The target was a MIP18 family-like domain-containing protein from the Methanomada group: MSEELALAVKDAVSVVNDPHMGVSIVDMGIVQSIAIEGSTAELVIKPTNPGCMSVTRIAAQAKAEALKVEGIDKVKIIIEGHVMADSLNEMLNRD

The starting binder was a 120-residue nanobody: EVQLVESGGGLVQPGGSLTLSCAASGSTSNILTMAWYRQAPGKKRELVADIDFLGLKDYMDSVKGRFTISRDNAKNSVYLQMNSLRAEDTAVYYCAALARIGKGGYEYHWGQGTLVTVSS

Predicted complex (target, then binder):
């Protein structure tokens, strides 16, 4: 049940590519984890370097794709390993 | 709602320069990133450059070093300075804004496009 939803979220976010590598952020390991609690998905996103210049767009796109999954009503983004993580997490998780 | 108006397109010789402008209006406080995309005839729309709410800038590889994205927060405007233009840069350029739409969602808003032609 929640495993199926986590797989659906993973598949949905896999369409988001790193713009420089042209490879899915899932295949690159940038999406560290996906956890499901009820209808809420929590995505931990760790960019490959702490100064990643595309992290905001990548995370917002991942959130938007995860929200398309049937059964998901809310997505929480957790950016880890970025110099601006606190500001990113505040902005990306506003309702 | 967010509205975007592009300007600055035109005909330019190879090696030349052009500055594109995009003015945003409406619910601009919801904008997470502003970007320039382009679409050449028979090709898919591709991201050229973007700038986020923190000022982090990103560029596609083929324009890095030639194009510069910048913004003026007081005017809610974003600019694309295009230098060392090549025939391959010929396209319709679109301003785009990725903005919050409520309930934690995001969507792109698009301008009308401005044509850039690089030709002798």
């Amino acid at each position: 049940m929640s495993e199926e939803l986590a797989l659906a979220v993973k598949d949905a976010v896999s369409v988001v590519n790193d713009p420089h590598m042209g490879v899915s952020i899932v295949d690159m390991g940038i999406v560290q984890s996906i956890a499901i609690e009820g209808s809420t998905a929590e995505l931990v996103i760790k960019p490959t370097n702490p100064g990643c210049m595309s992290v905001t767009r990548i995370a917002a796109q991942a959130k938007a794709e995860a929200l398309k999954v049937e059964g998901i009503d809310k997505v929480k983004i957790i950016i880890e390993g970025h110099v601006m993580a606190d500001s990113l997490n505040e902005m990306l998780n506003r309702d | 709602e967010v509205q975007l108006v592009e300007s600055g397109g035109g005909l330019v010789q190879p090696g030349g320069s052009l500055t594109l402008s995009c003015a945003a209006s409406g619910s601009t406080s919801n904008i997470l990133t502003m970007a320039w995309y382009r679409q050449a005839p028979g090709k898919k729309r591709e991201l050229v450059a973007d700038i986020d709410f923190l000022g982090l800038k990103d560029y596609m590889d083929s324009v890095k070093g030639r194009f510069t994205i910048s913004r003026d927060n007081a005017k809610n405007s974003v600019y694309l300075q295009m230098n060392s233009l090549r025939a391959e840069d010929t396209a319709v350029y679109y301003c785009a804004a990725l903005a919050r739409i409520g309930k934690g969602g995001y969507e792109y808003h698009w301008g009308q496009g401005t044509l850039v032609t690089v030709s002798s």

Numbering runs sequentially along each chain and follows no antibody scheme. All structures and outcomes described here were predicted by a model, and none was measured.

The site was largely helical. Target Arg57 formed salt bridges with binder Asp50 and Asp58, while target Met84, Leu88, Met91 and Leu92 offered a nonpolar surface to CDR1 and CDR2. CDR3 reached target Ala60, Gln61, Lys63 and Arg94. Each variant was compared with its parent, the best design up to that point.

The first variant combined D50I and G104T. Binder Asp50 had paired with target Arg57, and the Gly104 backbone had hydrogen-bonded to target Lys63. The variant ranked far lower and could not be placed reliably on the target. Loss of the charge pair was a plausible cause, although threonine might also have distorted CDR3.

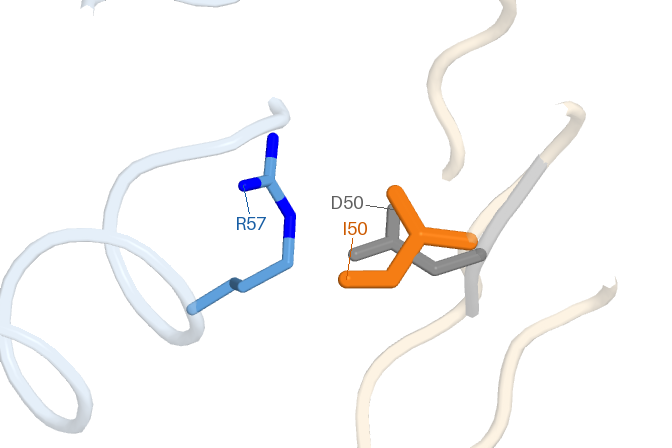
D50I beside target Arg57, with the variant laid onto the parent's pose (old side chain gray, new one orange, target residues blue). In every panel, a dashed line is a polar contact in that particular model; the text follows the consensus of the predictions, so the two can differ.

Y106V replaced a CDR3 tyrosine that lay against target Ala60 and Lys63 and hydrogen-bonded to the backbone of Leu92. It came out ahead in the prediction and became the parent. Valine kept the packing without the hydrogen bond. Binder Leu98 and Arg100 gained contacts with target Ala60 and Met91, respectively, while binder Leu32 and Gly104 lost some, suggesting that the smaller side chain let the loop settle differently.

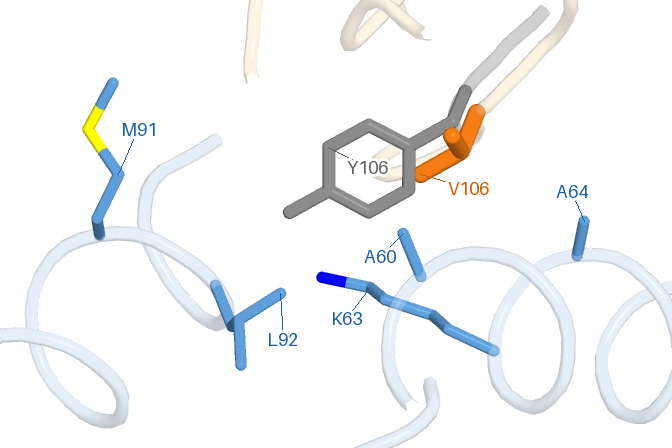
Y106V among target Ala60, Lys63, Ala64, Met91 and Leu92.

R100W removed an arginine that touched target Met91 and Arg94 and hydrogen-bonded to the Met91 backbone. This was a much poorer predicted binder, for which no dependable pose emerged. Although the replacement removed a positive charge near target Arg94, the rigid indole was probably too bulky.

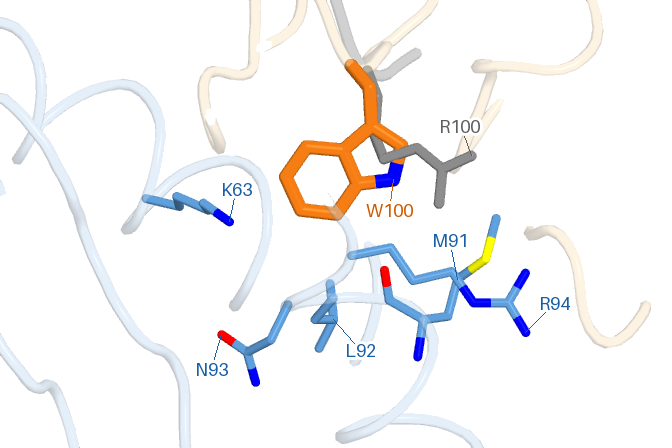
R100W with target Lys63 and Met91 to Arg94.

In CDR2, L54G replaced a leucine resting on target Met84 and Leu88. The variant was predicted to bind far more weakly, and its position on the target was uncertain. Glycine presumably left this nonpolar patch uncovered and may have loosened the loop.

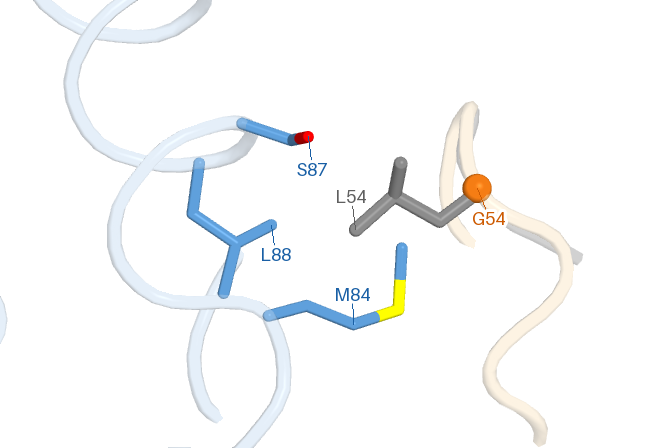
L54G facing target Met84, Ser87 and Leu88.

L56M and R100L were made together. Binder Leu56 had contacted target Met53, while Arg100 had lain against target Met91 and the like-charged Arg94. The pair ranked far higher and was carried forward. Met56 reached target His82 as well as Met53, whereas Leu100 only grazed the surface. Binder Leu32 regained target Leu92, and Gly104 its hydrogen bond to target Lys63. The longer reach of methionine, relief of charge repulsion, or both could have accounted for the gain.

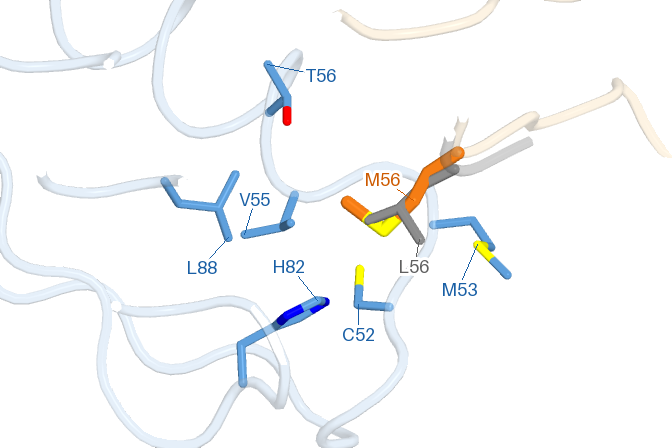
L56M with nearby target residues, including Met53 and His82.

The next variant carried L54N and G105M. Binder Leu54 had covered target Met84, Ser87 and Leu88, and Gly105 had only brushed target Leu67. It came out behind in the prediction. Asn54 hydrogen-bonded to target Ser87 but gave up Leu88, Met105 settled on target Leu67, and binder Gly104 lost its hydrogen bond. A polar amide may have suited the patch poorly, though the CDR3 replacement could also have been responsible.

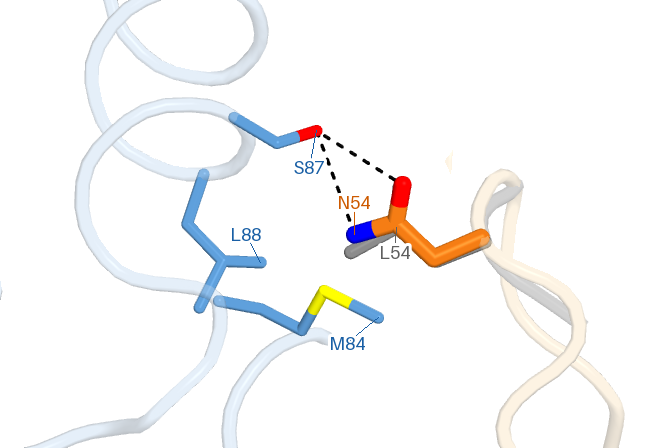
L54N beside target Met84, Ser87 and Leu88.

D50E and M56L altered the aspartate paired with target Arg57 and the methionine spanning target Met53 and His82. The result was expected to be a much weaker binder. Glu50 kept the salt bridge, but binder Thr33 and Leu47 lost contact with target Arg57, and Leu56 fell short of target His82. Each replacement may therefore have cost some packing.

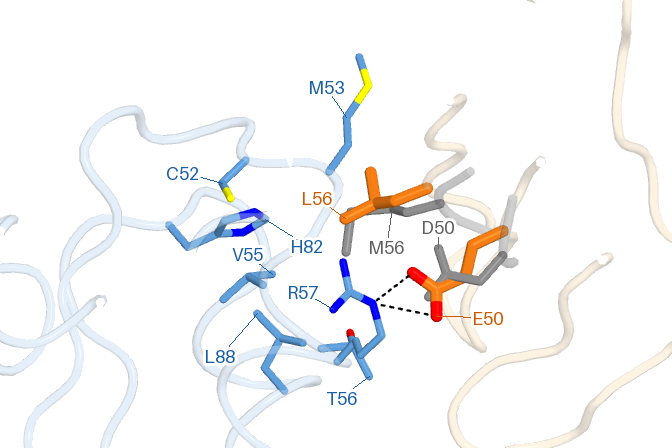
M56L and D50E with target residues including Met53, Arg57 and His82.

F53L was paired with K103R. Binder Phe53 had nestled against target Thr56, Leu88 and Met91, while Lys103 had scarcely reached target Asp73 and Asp95. This variant ranked far lower and yielded no trustworthy pose. Losing the aromatic ring seemed a likelier cause than the conservative exchange at the periphery, but the two were not tested separately.

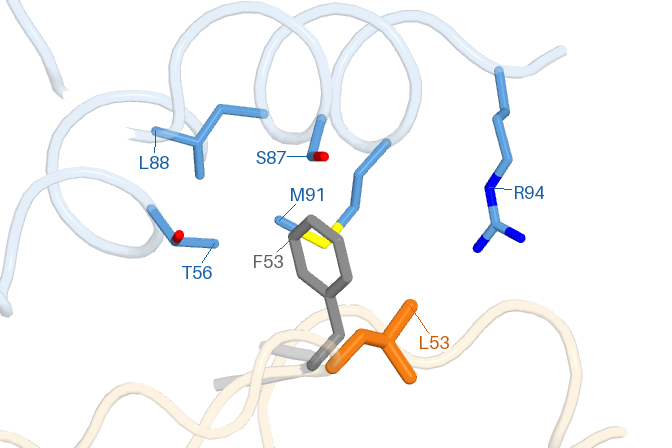
F53L among target Thr56, Ser87, Leu88, Met91 and Arg94.

K57I and L100I changed two residues in marginal contact, Lys57 with target Met53 and Leu100 with target Lys63, Met91, Leu92 and Arg94. The variant was a better predicted binder and became the parent. Ile57 remained peripheral, but Ile100 rested on target Leu92 and Arg94. Binder Met60 also gained target Pro19 and His20, and Val106 gained target Ala64. Isoleucine may have fitted better at position 100, or its β-branching may have steadied the strand around position 57.

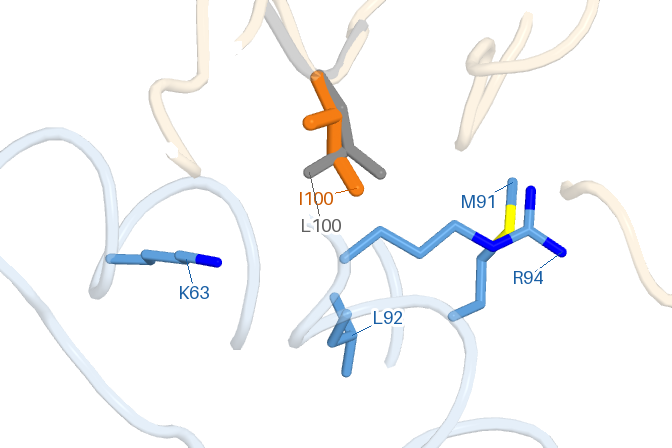
L100I with target Lys63, Met91, Leu92 and Arg94.

I57S and L98Y replaced the isoleucine skirting target Met53 and a CDR3 leucine lying on target Arg57 and Ala60. Together they came out far behind in the prediction. Ser57 stayed marginal, while Tyr98 touched target Ala60 and Gln61 but not Arg57. Binder Val106 lost target Ala60, and Met60 lost target Pro19 and His20. The ring may have crowded its neighbours, although an effect of the serine could not be excluded.

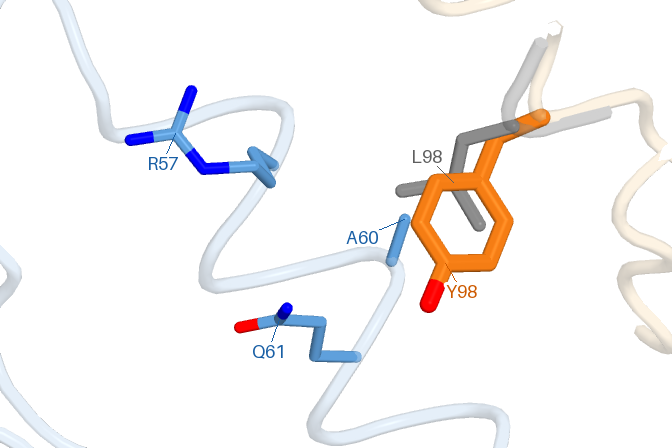
L98Y against target Arg57, Ala60 and Gln61.

Y59N and G105A involved binder residues that only skimmed target His20 and Leu67, respectively. The ranking was essentially unchanged, and the parent was retained. The new residues made equally faint contact, so these positions apparently contributed little.

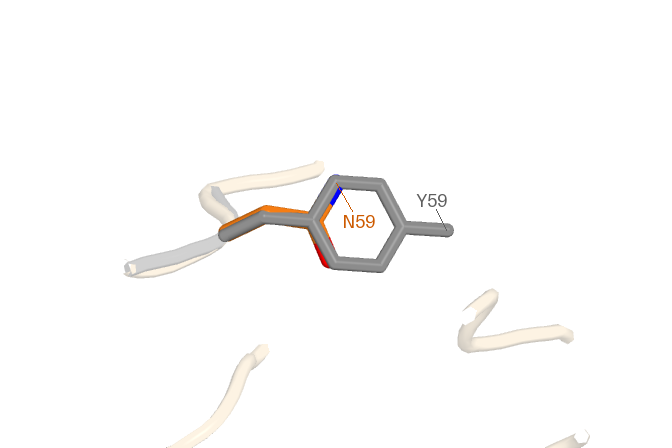
Y59N, with no target residue near enough to be drawn.

D58H was combined with I100G. Binder Asp58 had hydrogen-bonded to target His20, touched Ser54 and paired with Arg57, while Ile100 had contacted target Leu92 and Arg94. The variant was predicted to bind much more weakly. His58 touched only target Pro19, and Gly100 made no lasting contact. The loss of a polar network and of nonpolar packing could both have contributed.

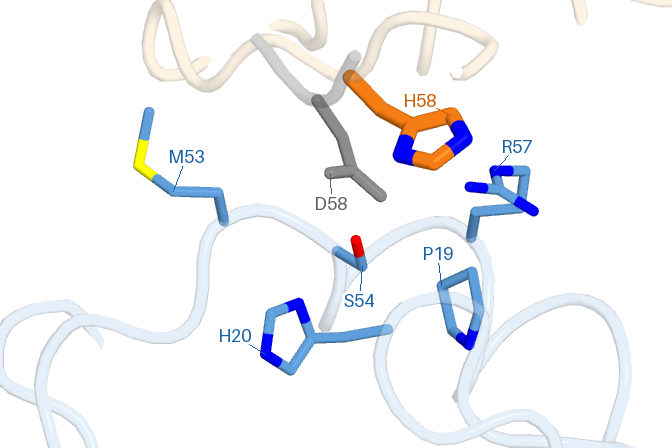
D58H among target Pro19, His20, Met53, Ser54 and Arg57.

D50E and M56W again changed the binder residues facing target Arg57 and target Met53 and His82, respectively. This combination was a far poorer predicted binder. Trp56 spread across target Gly51 to Met53 and His82 to Met84, and Glu50 kept the salt bridge. However, binder Leu47 lost target Arg57, and Met60 lost target Pro19 and His20. The wider footprint apparently did not compensate, though the effect of tryptophan alone remained unknown.

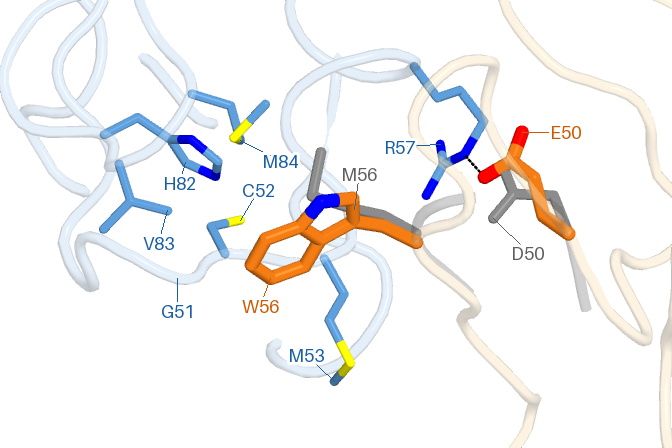
M56W and D50E with target Gly51 to Met53, Arg57 and His82 to Met84.

L98W, made alone, replaced the leucine on target Arg57 and Ala60. It ranked lower. Tryptophan contacted target Ala60, Gln61 and Ala64, but binder Leu47 and Val106 lost packing, and binder Tyr108 lost its hydrogen bond to target Gln61. As with tyrosine, a large ring here seemed to displace existing contacts.

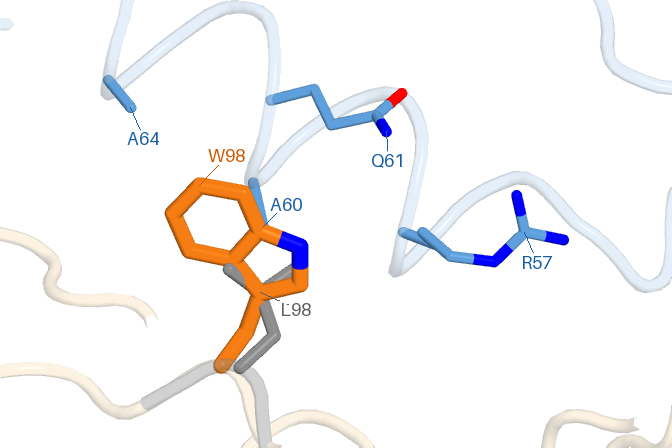
L98W along target Arg57, Ala60, Gln61 and Ala64.

V106L lengthened the valine seated on target Ala60, Lys63 and Ala64. The variant was expected to be a far weaker binder. Leucine touched the same residues, while binder Leu98 lost target Arg57. A compact side chain probably fitted best against this helix, but the contacts did not explain so large a drop.

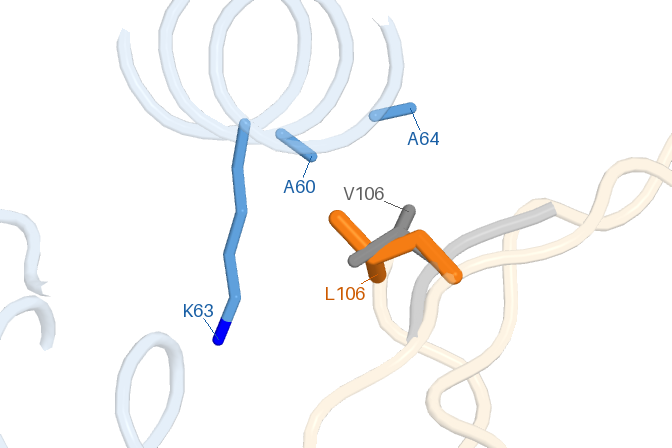
V106L against target Ala60, Lys63 and Ala64.

D50E by itself added one methylene to the side chain paired with target Arg57. It came out far behind in the prediction. Glu50 preserved its own salt bridge, but binder Asp58 lost its bridge to the same arginine, and binder Leu47 and Met60 lost target Arg57 and Pro19, respectively. The extra length likely upset the arrangement around the arginine, which could also have sufficed to lower both earlier variants containing D50E.

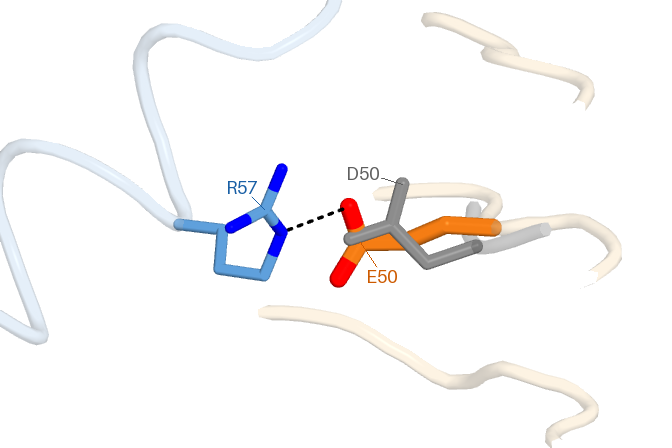
D50E beside target Arg57.

The best design overall carried L56M, K57I, R100I and Y106V, and ranked far higher than the start, with a confidently predicted interface. Its sequence was: EVQLVESGGGLVQPGGSLTLSCAASGSTSNILTMAWYRQAPGKKRELVADIDFLGMIDYMDSVKGRFTISRDNAKNSVYLQMNSLRAEDTAVYYCAALAIIGKGGVEYHWGQGTLVTVSS

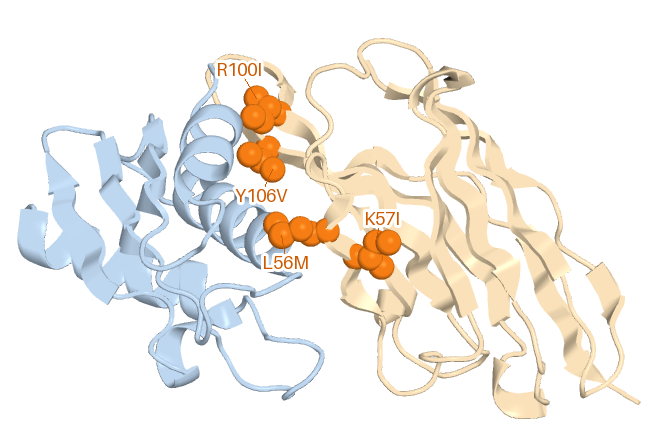
The whole final complex, with the target pale blue, the binder pale orange and side chains that differ from the start as orange spheres.

Taken together, the predictions favored short acidic side chains around target Arg57, with aspartate at binder position 50 and probably at 58. They favored nonpolar cover for target Met84, Leu88 and Met91, supplied by binder Leu54 and, less certainly, Phe53. Against the helix bearing target Ala60, they preferred leucine at binder position 98 and compact valine at 106. Methionine at 56, reaching target His82, and an uncharged aliphatic residue at 100, beside target Arg94, were also favored, although these, like binder Ile57, were introduced only in pairs. Binder positions 59 and 105 appeared tolerant of the modest replacements Y59N and G105A. The predictions argued against lengthening binder Asp50 or Val106, stripping the side chain from Leu54, and placing bulky aromatic rings at 98 or 100.